The target is RNA polymerase subunit sigma-70 from Lachnospiraceae, possibly a single domain of it, and the binder is a 63-residue minibinder.

Target sequence: MEKAEIIAALNDYIDAKELYDETVKEIARLQRRKGTVSQDSVKGSMQEFPYAAKNFHIAGIVYSPEDDSKLRQDEDILAERARTTGETRRKVEMYINRIPARMQRIIKYKLFECETWEDVAAKLGRKATGESVKKEYQRFMEQDK

Starting binder sequence: MTPEERAKNKRMLRRLQRQAAKRRGSPAYPEMMRIIAEVDRGIRNGNDEVDFDELWFQAADLG

Every structure and every binding effect described here is a computed estimate, not a measurement, and would need experiments to confirm it.

The first variant is M12Q, with the starting design as the baseline. Met12 sits on the binder's first helix, where it makes only slight contact with the target's Asn11. M12Q is expected to weaken binding by a large margin, so Met12 stays. Gln12 still only grazes Asn11, but nearby the binder's Arg15 loses its salt bridge with the target's Asp15 and its packing on Glu18, and Trp56 no longer reaches Leu10. Swapping a nonpolar side chain for a polar one may disturb these neighbors, though the small contact at position 12 itself does not explain so large a drop.

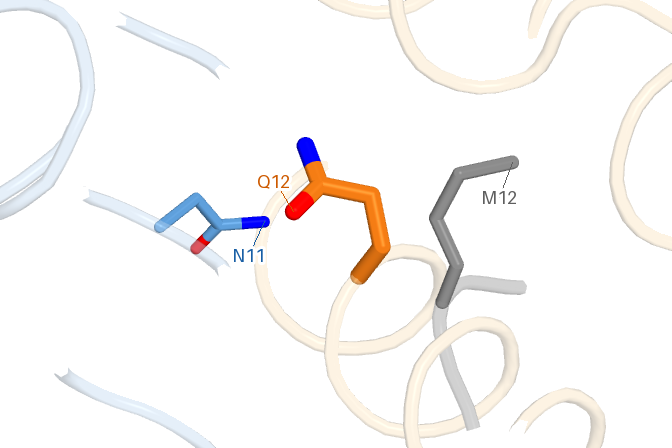
M12Q in close-up, with the old side chain in gray, the new one in orange and the target's Asn11 in blue. Throughout, dashed lines are the polar contacts of just the one model drawn; a bond that most other predictions lack is treated as absent in the text.

The next mutation is K8A, also on the first helix. Lys8 forms a salt bridge with the target's Asp12 and lies against Asp15. The K8A change hurts binding in the prediction, and Lys8 is kept. Ala8 has only a faint contact with Asp15 and none with Asp12. The likely reason is the lost positive charge, since this stretch of the target is acidic and alanine offers it nothing in return.

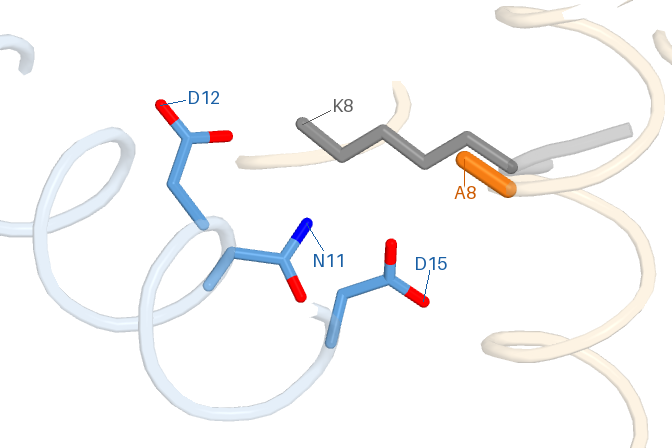
K8A in close-up, with the target's Asn11, Asp12 and Asp15.

W56H moves to the binder's third helix. Trp56 is a broad aromatic residue that packs against four target residues: Ile7, Leu10, Asn11 and Ile14. Relative to the running best, W56H is predicted to bind much worse, and the baseline is unchanged. His56 makes a hydrogen bond to Asn11 but gives up the packing on Ile7, Leu10 and Ile14. Small gains appear elsewhere, including Phe57 against the target's Leu111, yet they do not seem to compensate. One polar contact is probably a poor trade for a large nonpolar surface.

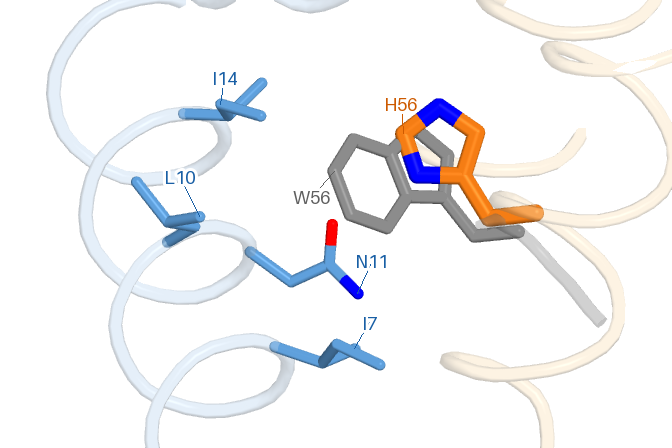
W56H in close-up, with the target's Ile7, Leu10, Asn11 and Ile14.

One residue along is F57E. Phe57 lies against the target's Lys3, Ile7, Tyr137 and Met141, a mostly nonpolar set of neighbors. F57E: predicted to be a far worse binder, so Phe57 remains. The prediction does not settle on a reliable placement for this variant, which means there are no new contacts to read. A plausible reason is that a charged side chain is poorly suited to a spot lined by isoleucine, methionine and an aromatic ring.

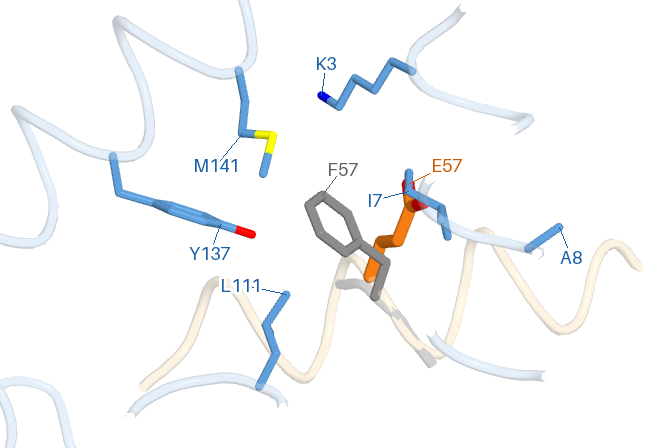
F57E laid onto the earlier design's pose, with the target's Lys3, Ile7, Ala8, Leu111, Tyr137 and Met141.

D61I changes an acidic residue near the end of the third helix. Asp61 hydrogen-bonds to the target's Tyr137 and packs on it, while its backbone hydrogen-bonds to Trp117. When introduced into this binder, D61I improves predicted binding to the target, and it becomes part of the baseline. Ile61 keeps the backbone bond to Trp117 and still packs on Tyr137; what goes is the side chain's hydrogen bond, along with the contact between Phe57 and Lys3. The gain probably reflects a nonpolar side chain suiting the aromatic surface here better than a charged one.

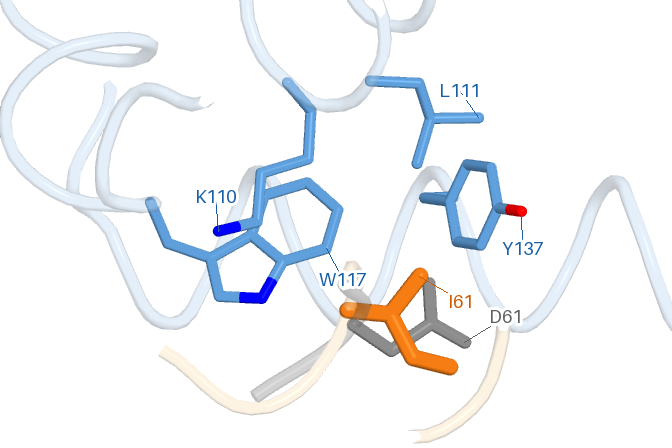
D61I in close-up, with the target's Lys110, Leu111, Trp117 and Tyr137.

With Ile61 in place, the next variant is G63S, at the binder's C-terminal residue. Gly63 has no side chain, and its backbone hydrogen-bonds to the target's Lys110 and to the backbone of Trp117. The G63S variant shows poorer predicted binding, and glycine is retained. Ser63 holds on to the Trp117 bond but loses the one to Lys110, while Ile61 picks up packing on Trp117. The lost bond is the likeliest cause, perhaps because even a small side chain interferes with how this end of the chain sits.

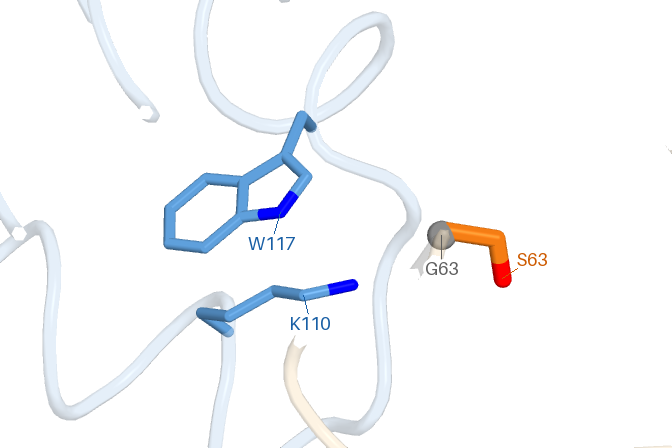
G63S in close-up, with the target's Lys110 and Trp117.

K8R returns to the first helix and exchanges one positively charged residue for another. Lys8 still bridges to the target's Asp12 and rests against Asp15. K8R is expected to leave binding about as it is, and since it brings no gain, lysine stays in the baseline. Arg8 keeps the salt bridge with Asp12 but not the packing on Asp15, and Trp56 gains contact with Leu111. Together with K8A, this suggests that the positive charge matters more than which residue carries it.

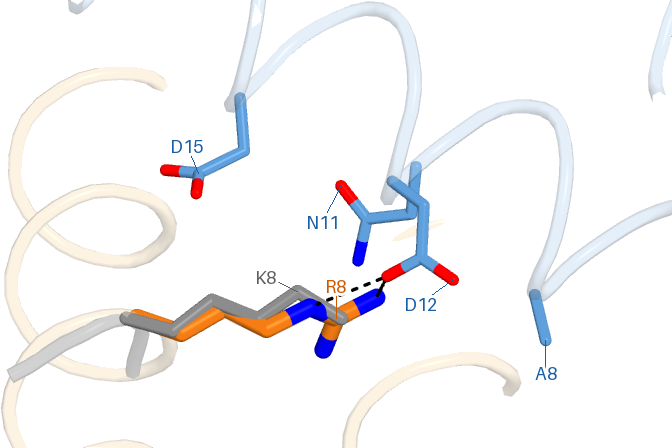
K8R in close-up, with the target's Ala8, Asn11, Asp12 and Asp15.

Q19I tests a nonpolar residue further along the same helix. Gln19 packs on the target's Cys114. The Q19I change is predicted to hurt binding badly, and Gln19 is kept. Ile19 touches the same cysteine, so the contact at this position looks intact. The differences lie elsewhere: Arg15 loses its hydrogen bond to Asn11 and Trp56 lets go of Ile7 and Leu10, while Asp53 and Phe57 gain some contacts. Those losses may contribute, but nothing at position 19 itself accounts for the size of the effect.

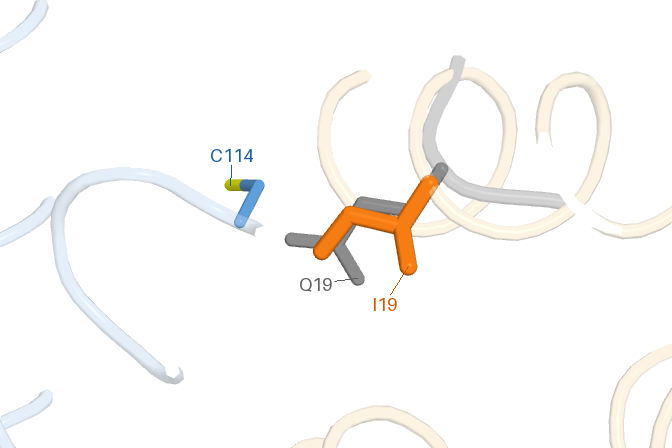
Q19I in close-up, with the target's Cys114.

In A60F, a small residue on the third helix becomes a large aromatic one. Ala60 contributes a backbone hydrogen bond to the target's Lys110. Relative to the running best, A60F is predicted to bind worse, and alanine stays. Phe60 packs on Lys110 and Leu111, and Phe57 and Ile61 also gain contacts, but the backbone bond to Lys110 is gone. So extra contact with the target does not bring a better prediction here; the bulk of the ring may be what costs the variant that bond.

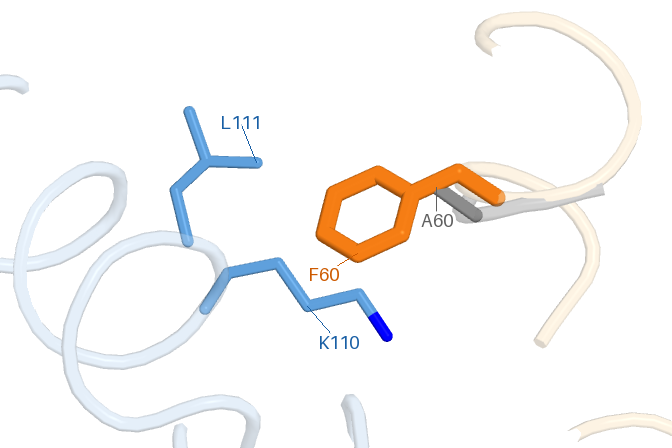
A60F in close-up, with the target's Lys110 and Leu111.

W56V gives position 56 a side chain that is nonpolar, like tryptophan, but much smaller. The baseline Trp56 packs on the target's Ile7, Leu10, Asn11 and Ile14. W56V: predicted to be a worse binder, and tryptophan remains. Val56 makes only a light contact with Asn11, and Arg15 loses its hydrogen bond to that same residue, although the backbone of Asp53 gains one. Being nonpolar is evidently not sufficient in the model; the likely shortfall is size, because valine cannot cover the surface that tryptophan does.

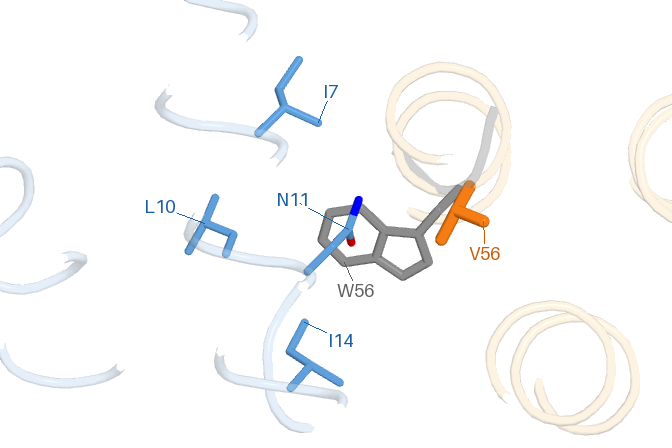
W56V in close-up, with the target's Ile7, Leu10, Asn11 and Ile14.

A60R puts a long, positively charged side chain where Ala60 offers its backbone bond to Lys110. When introduced into this binder, A60R has about no effect on predicted binding to the target, so alanine is carried forward. Arg60 keeps the backbone bond, adds a hydrogen bond to Asn11 and packs on Leu111 and Cys114, and Met12 gains several contacts too. Against that, Arg15 loses its bond to Asn11, Gln19 its packing on Cys114, and Arg23 its bond to the backbone of Glu115. Gains and losses may simply cancel.

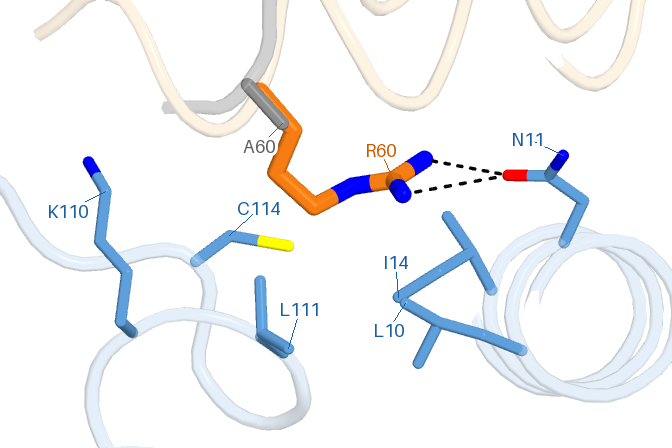
A60R in close-up, with the target's Leu10, Asn11, Ile14, Lys110, Leu111 and Cys114.

E54L replaces another acidic residue on the third helix. Glu54 sits at the rim of the interface, with no more than a slight contact with the target's Ile7. The E54L variant shows better predicted binding, and Leu54 joins Ile61 in the baseline. Leu54 touches Ile7 just as lightly, and the one other change is that Trp56 now packs on Leu111 as well. A nonpolar residue may suit the neighborhood of Ile7 better than a charged one, but the contacts explain the gain only in part.

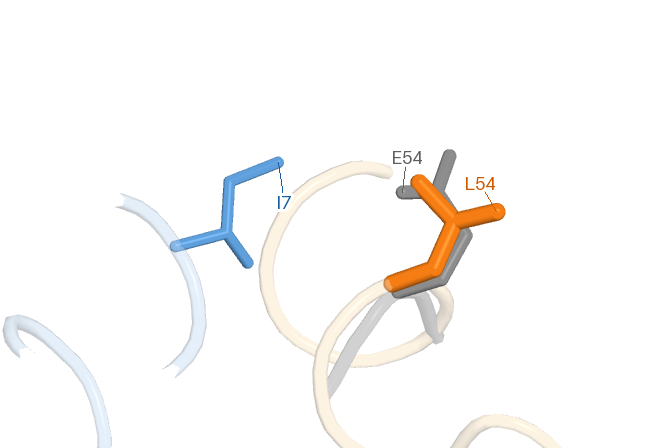
E54L in close-up, with the target's Ile7.

K8N puts an uncharged polar residue in place of Lys8, which bridges to the target's Asp12 and packs on Asp15. K8N is expected to weaken binding by a wide margin, and lysine stays. No dependable placement comes out of the prediction, so new contacts cannot be described. The result agrees with K8A in pointing to the missing positive charge: asparagine is polar, but it cannot form a salt bridge with Asp12.

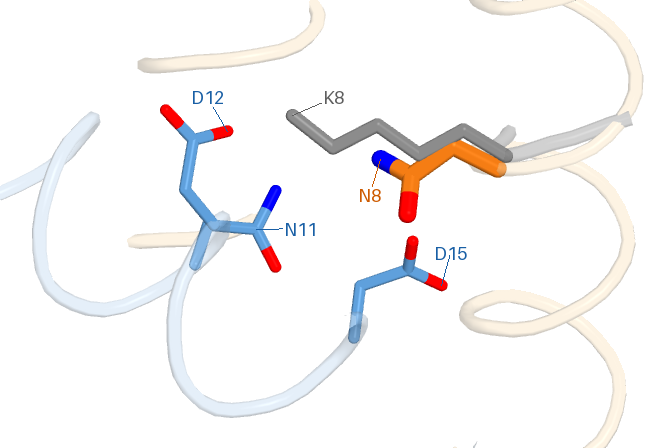
K8N laid onto the earlier design's pose, with the target's Asn11, Asp12 and Asp15.

L62F enlarges a nonpolar residue next to the C-terminus. In the current baseline, Leu62 reaches the target through its backbone, which hydrogen-bonds to Lys134. The L62F change hurts binding severely in the prediction, and leucine is kept. The model gives no trustworthy position for the variant, so the cause is unclear. The greater bulk of phenylalanine may be hard to fit here, but no listed contact shows that directly.

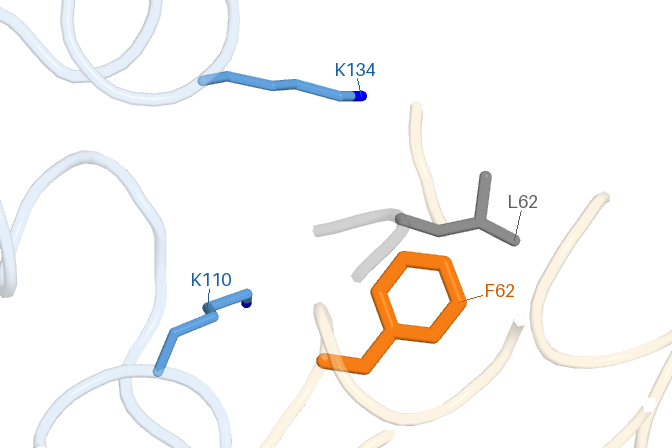
L62F laid onto the earlier design's pose, with the target's Lys110 and Lys134.

G63I brings a branched, nonpolar side chain to the C-terminal glycine, whose backbone bonds to Lys110 and Trp117 are both present in the baseline. Relative to the running best, G63I is predicted to bind far worse, and Gly63 stays. Here too the variant lacks a pose that can be relied on. Isoleucine is much bulkier than glycine, and that may be incompatible with the close backbone pairing at this end.

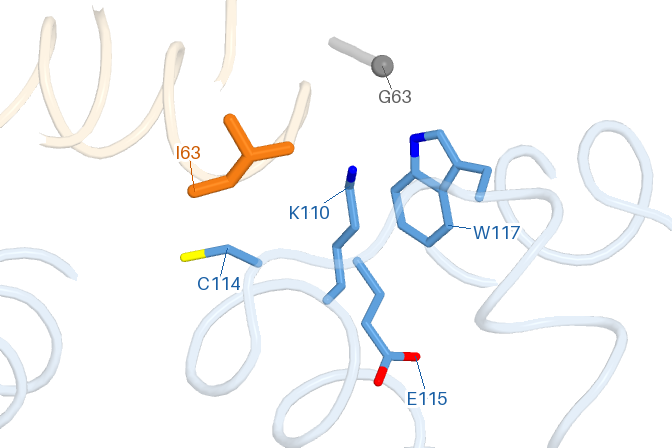
G63I laid onto the earlier design's pose, with the target's Lys110, Cys114, Glu115 and Trp117.

D53E lengthens an acidic side chain while keeping its charge. Asp53, on the third helix, packs on the target's Ala8 and hydrogen-bonds to Asn11. D53E: predicted to be a worse binder, and aspartate remains. Glu53 packs on Ala8 and Asn11 but loses the hydrogen bond, and it comes near the target's Asp12, which carries the same negative charge. Trp56 also loses Leu111, while Phe57 gains it. The lost bond and the repulsion from Asp12 are the probable reasons.

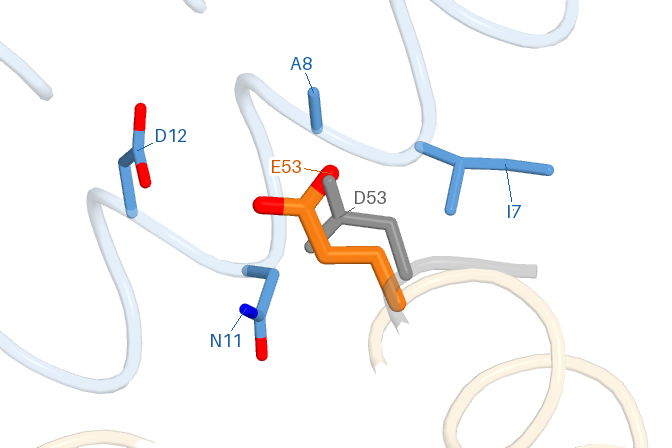
D53E in close-up, with the target's Ile7, Ala8, Asn11 and Asp12.

A60G strips position 60 of its side chain altogether. In the present baseline, Ala60 makes only slight contact with the target's Lys110 and Leu111. When introduced into this binder, A60G greatly impairs predicted binding to the target, and alanine stays. The variant's placement is too uncertain to interpret. Contacts this small do not explain the drop; one possibility is that glycine, which is more flexible than alanine, loosens the helix.

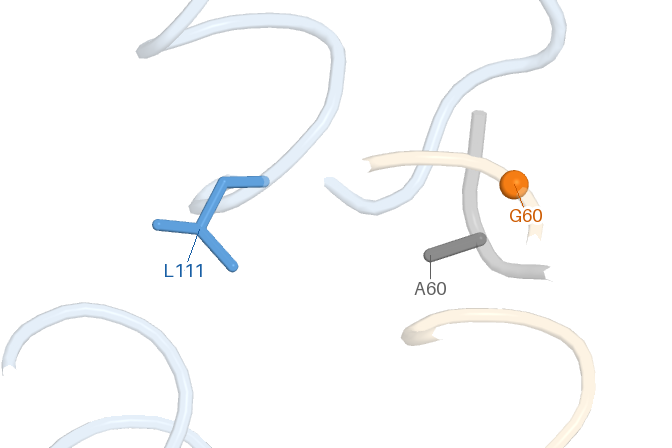
A60G in close-up, with the target's Leu111.

G63V tries a somewhat smaller branched residue than isoleucine at the C-terminus, where Gly63 makes its backbone bonds to Lys110 and Trp117. The G63V variant shows much poorer predicted binding, and the baseline keeps glycine. Once more there is no pose firm enough to give contacts. Serine, isoleucine and valine are all predicted to be poorer choices than glycine here, which fits the idea that any side chain is a burden at this position.

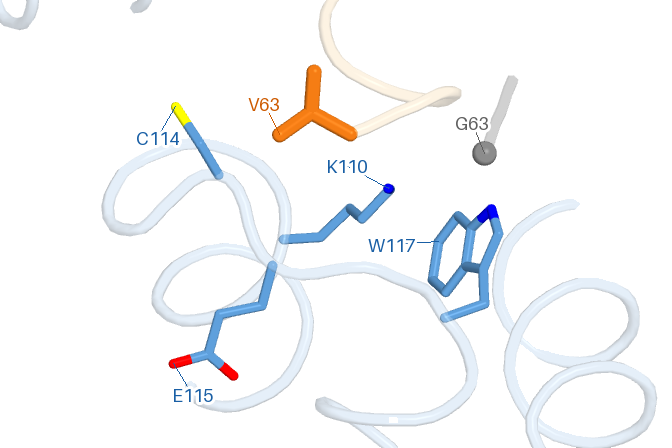
G63V laid onto the earlier design's pose, with the target's Lys110, Cys114, Glu115 and Trp117.

The overall best design is therefore the starting binder with E54L/D61I, and it is predicted to bind far better than the start.

Best binder sequence: MTPEERAKNKRMLRRLQRQAAKRRGSPAYPEMMRIIAEVDRGIRNGNDEVDFDLLWFQAAILG

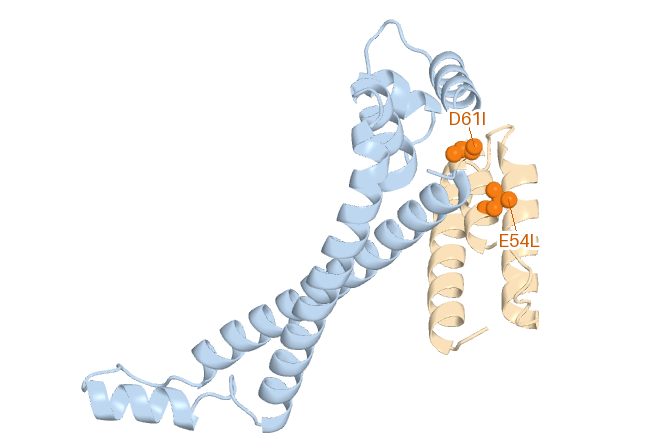
The whole complex, with the target in pale blue, the binder in pale orange and the side chains that differ from the start as orange spheres.

For this target, the predictions favor a binder that brings two kinds of chemistry. The first helix faces an acidic stretch of the target, Asp12, Asp15 and Glu18, and needs positive charge there. Lys8 is the tested case: arginine is predicted to do about as well, while alanine and asparagine are predicted to weaken binding. Arg11, Arg15 and Arg18 make similar salt bridges, but no variant tests them. Met12 and Gln19 are also best left alone, although their contacts do not show why.

The third helix needs large aromatic residues over the target's nonpolar patch. Trp56 covers Ile7, Leu10, Ile14 and Leu111, and in the predictions neither a smaller nonpolar residue nor a more polar ring replaces it. Phe57 sits by Ile7, Tyr137 and Met141, where a negative charge is to be avoided. Nonpolar residues are also favored at 54 and 61, each of which improves the prediction when introduced singly, though for Leu54 the reason is less certain. Acidity is not always a fault on this helix: Asp53 suits Asn11, provided it stays short enough to keep clear of Asp12.

Near the C-terminus, the backbone does much of the work, and the predictions favor restraint. Position 60 accepts alanine or arginine, but not phenylalanine or glycine. Leu62 should not become phenylalanine, and position 63 should stay glycine so that its backbone can keep bonding to Lys110 and Trp117.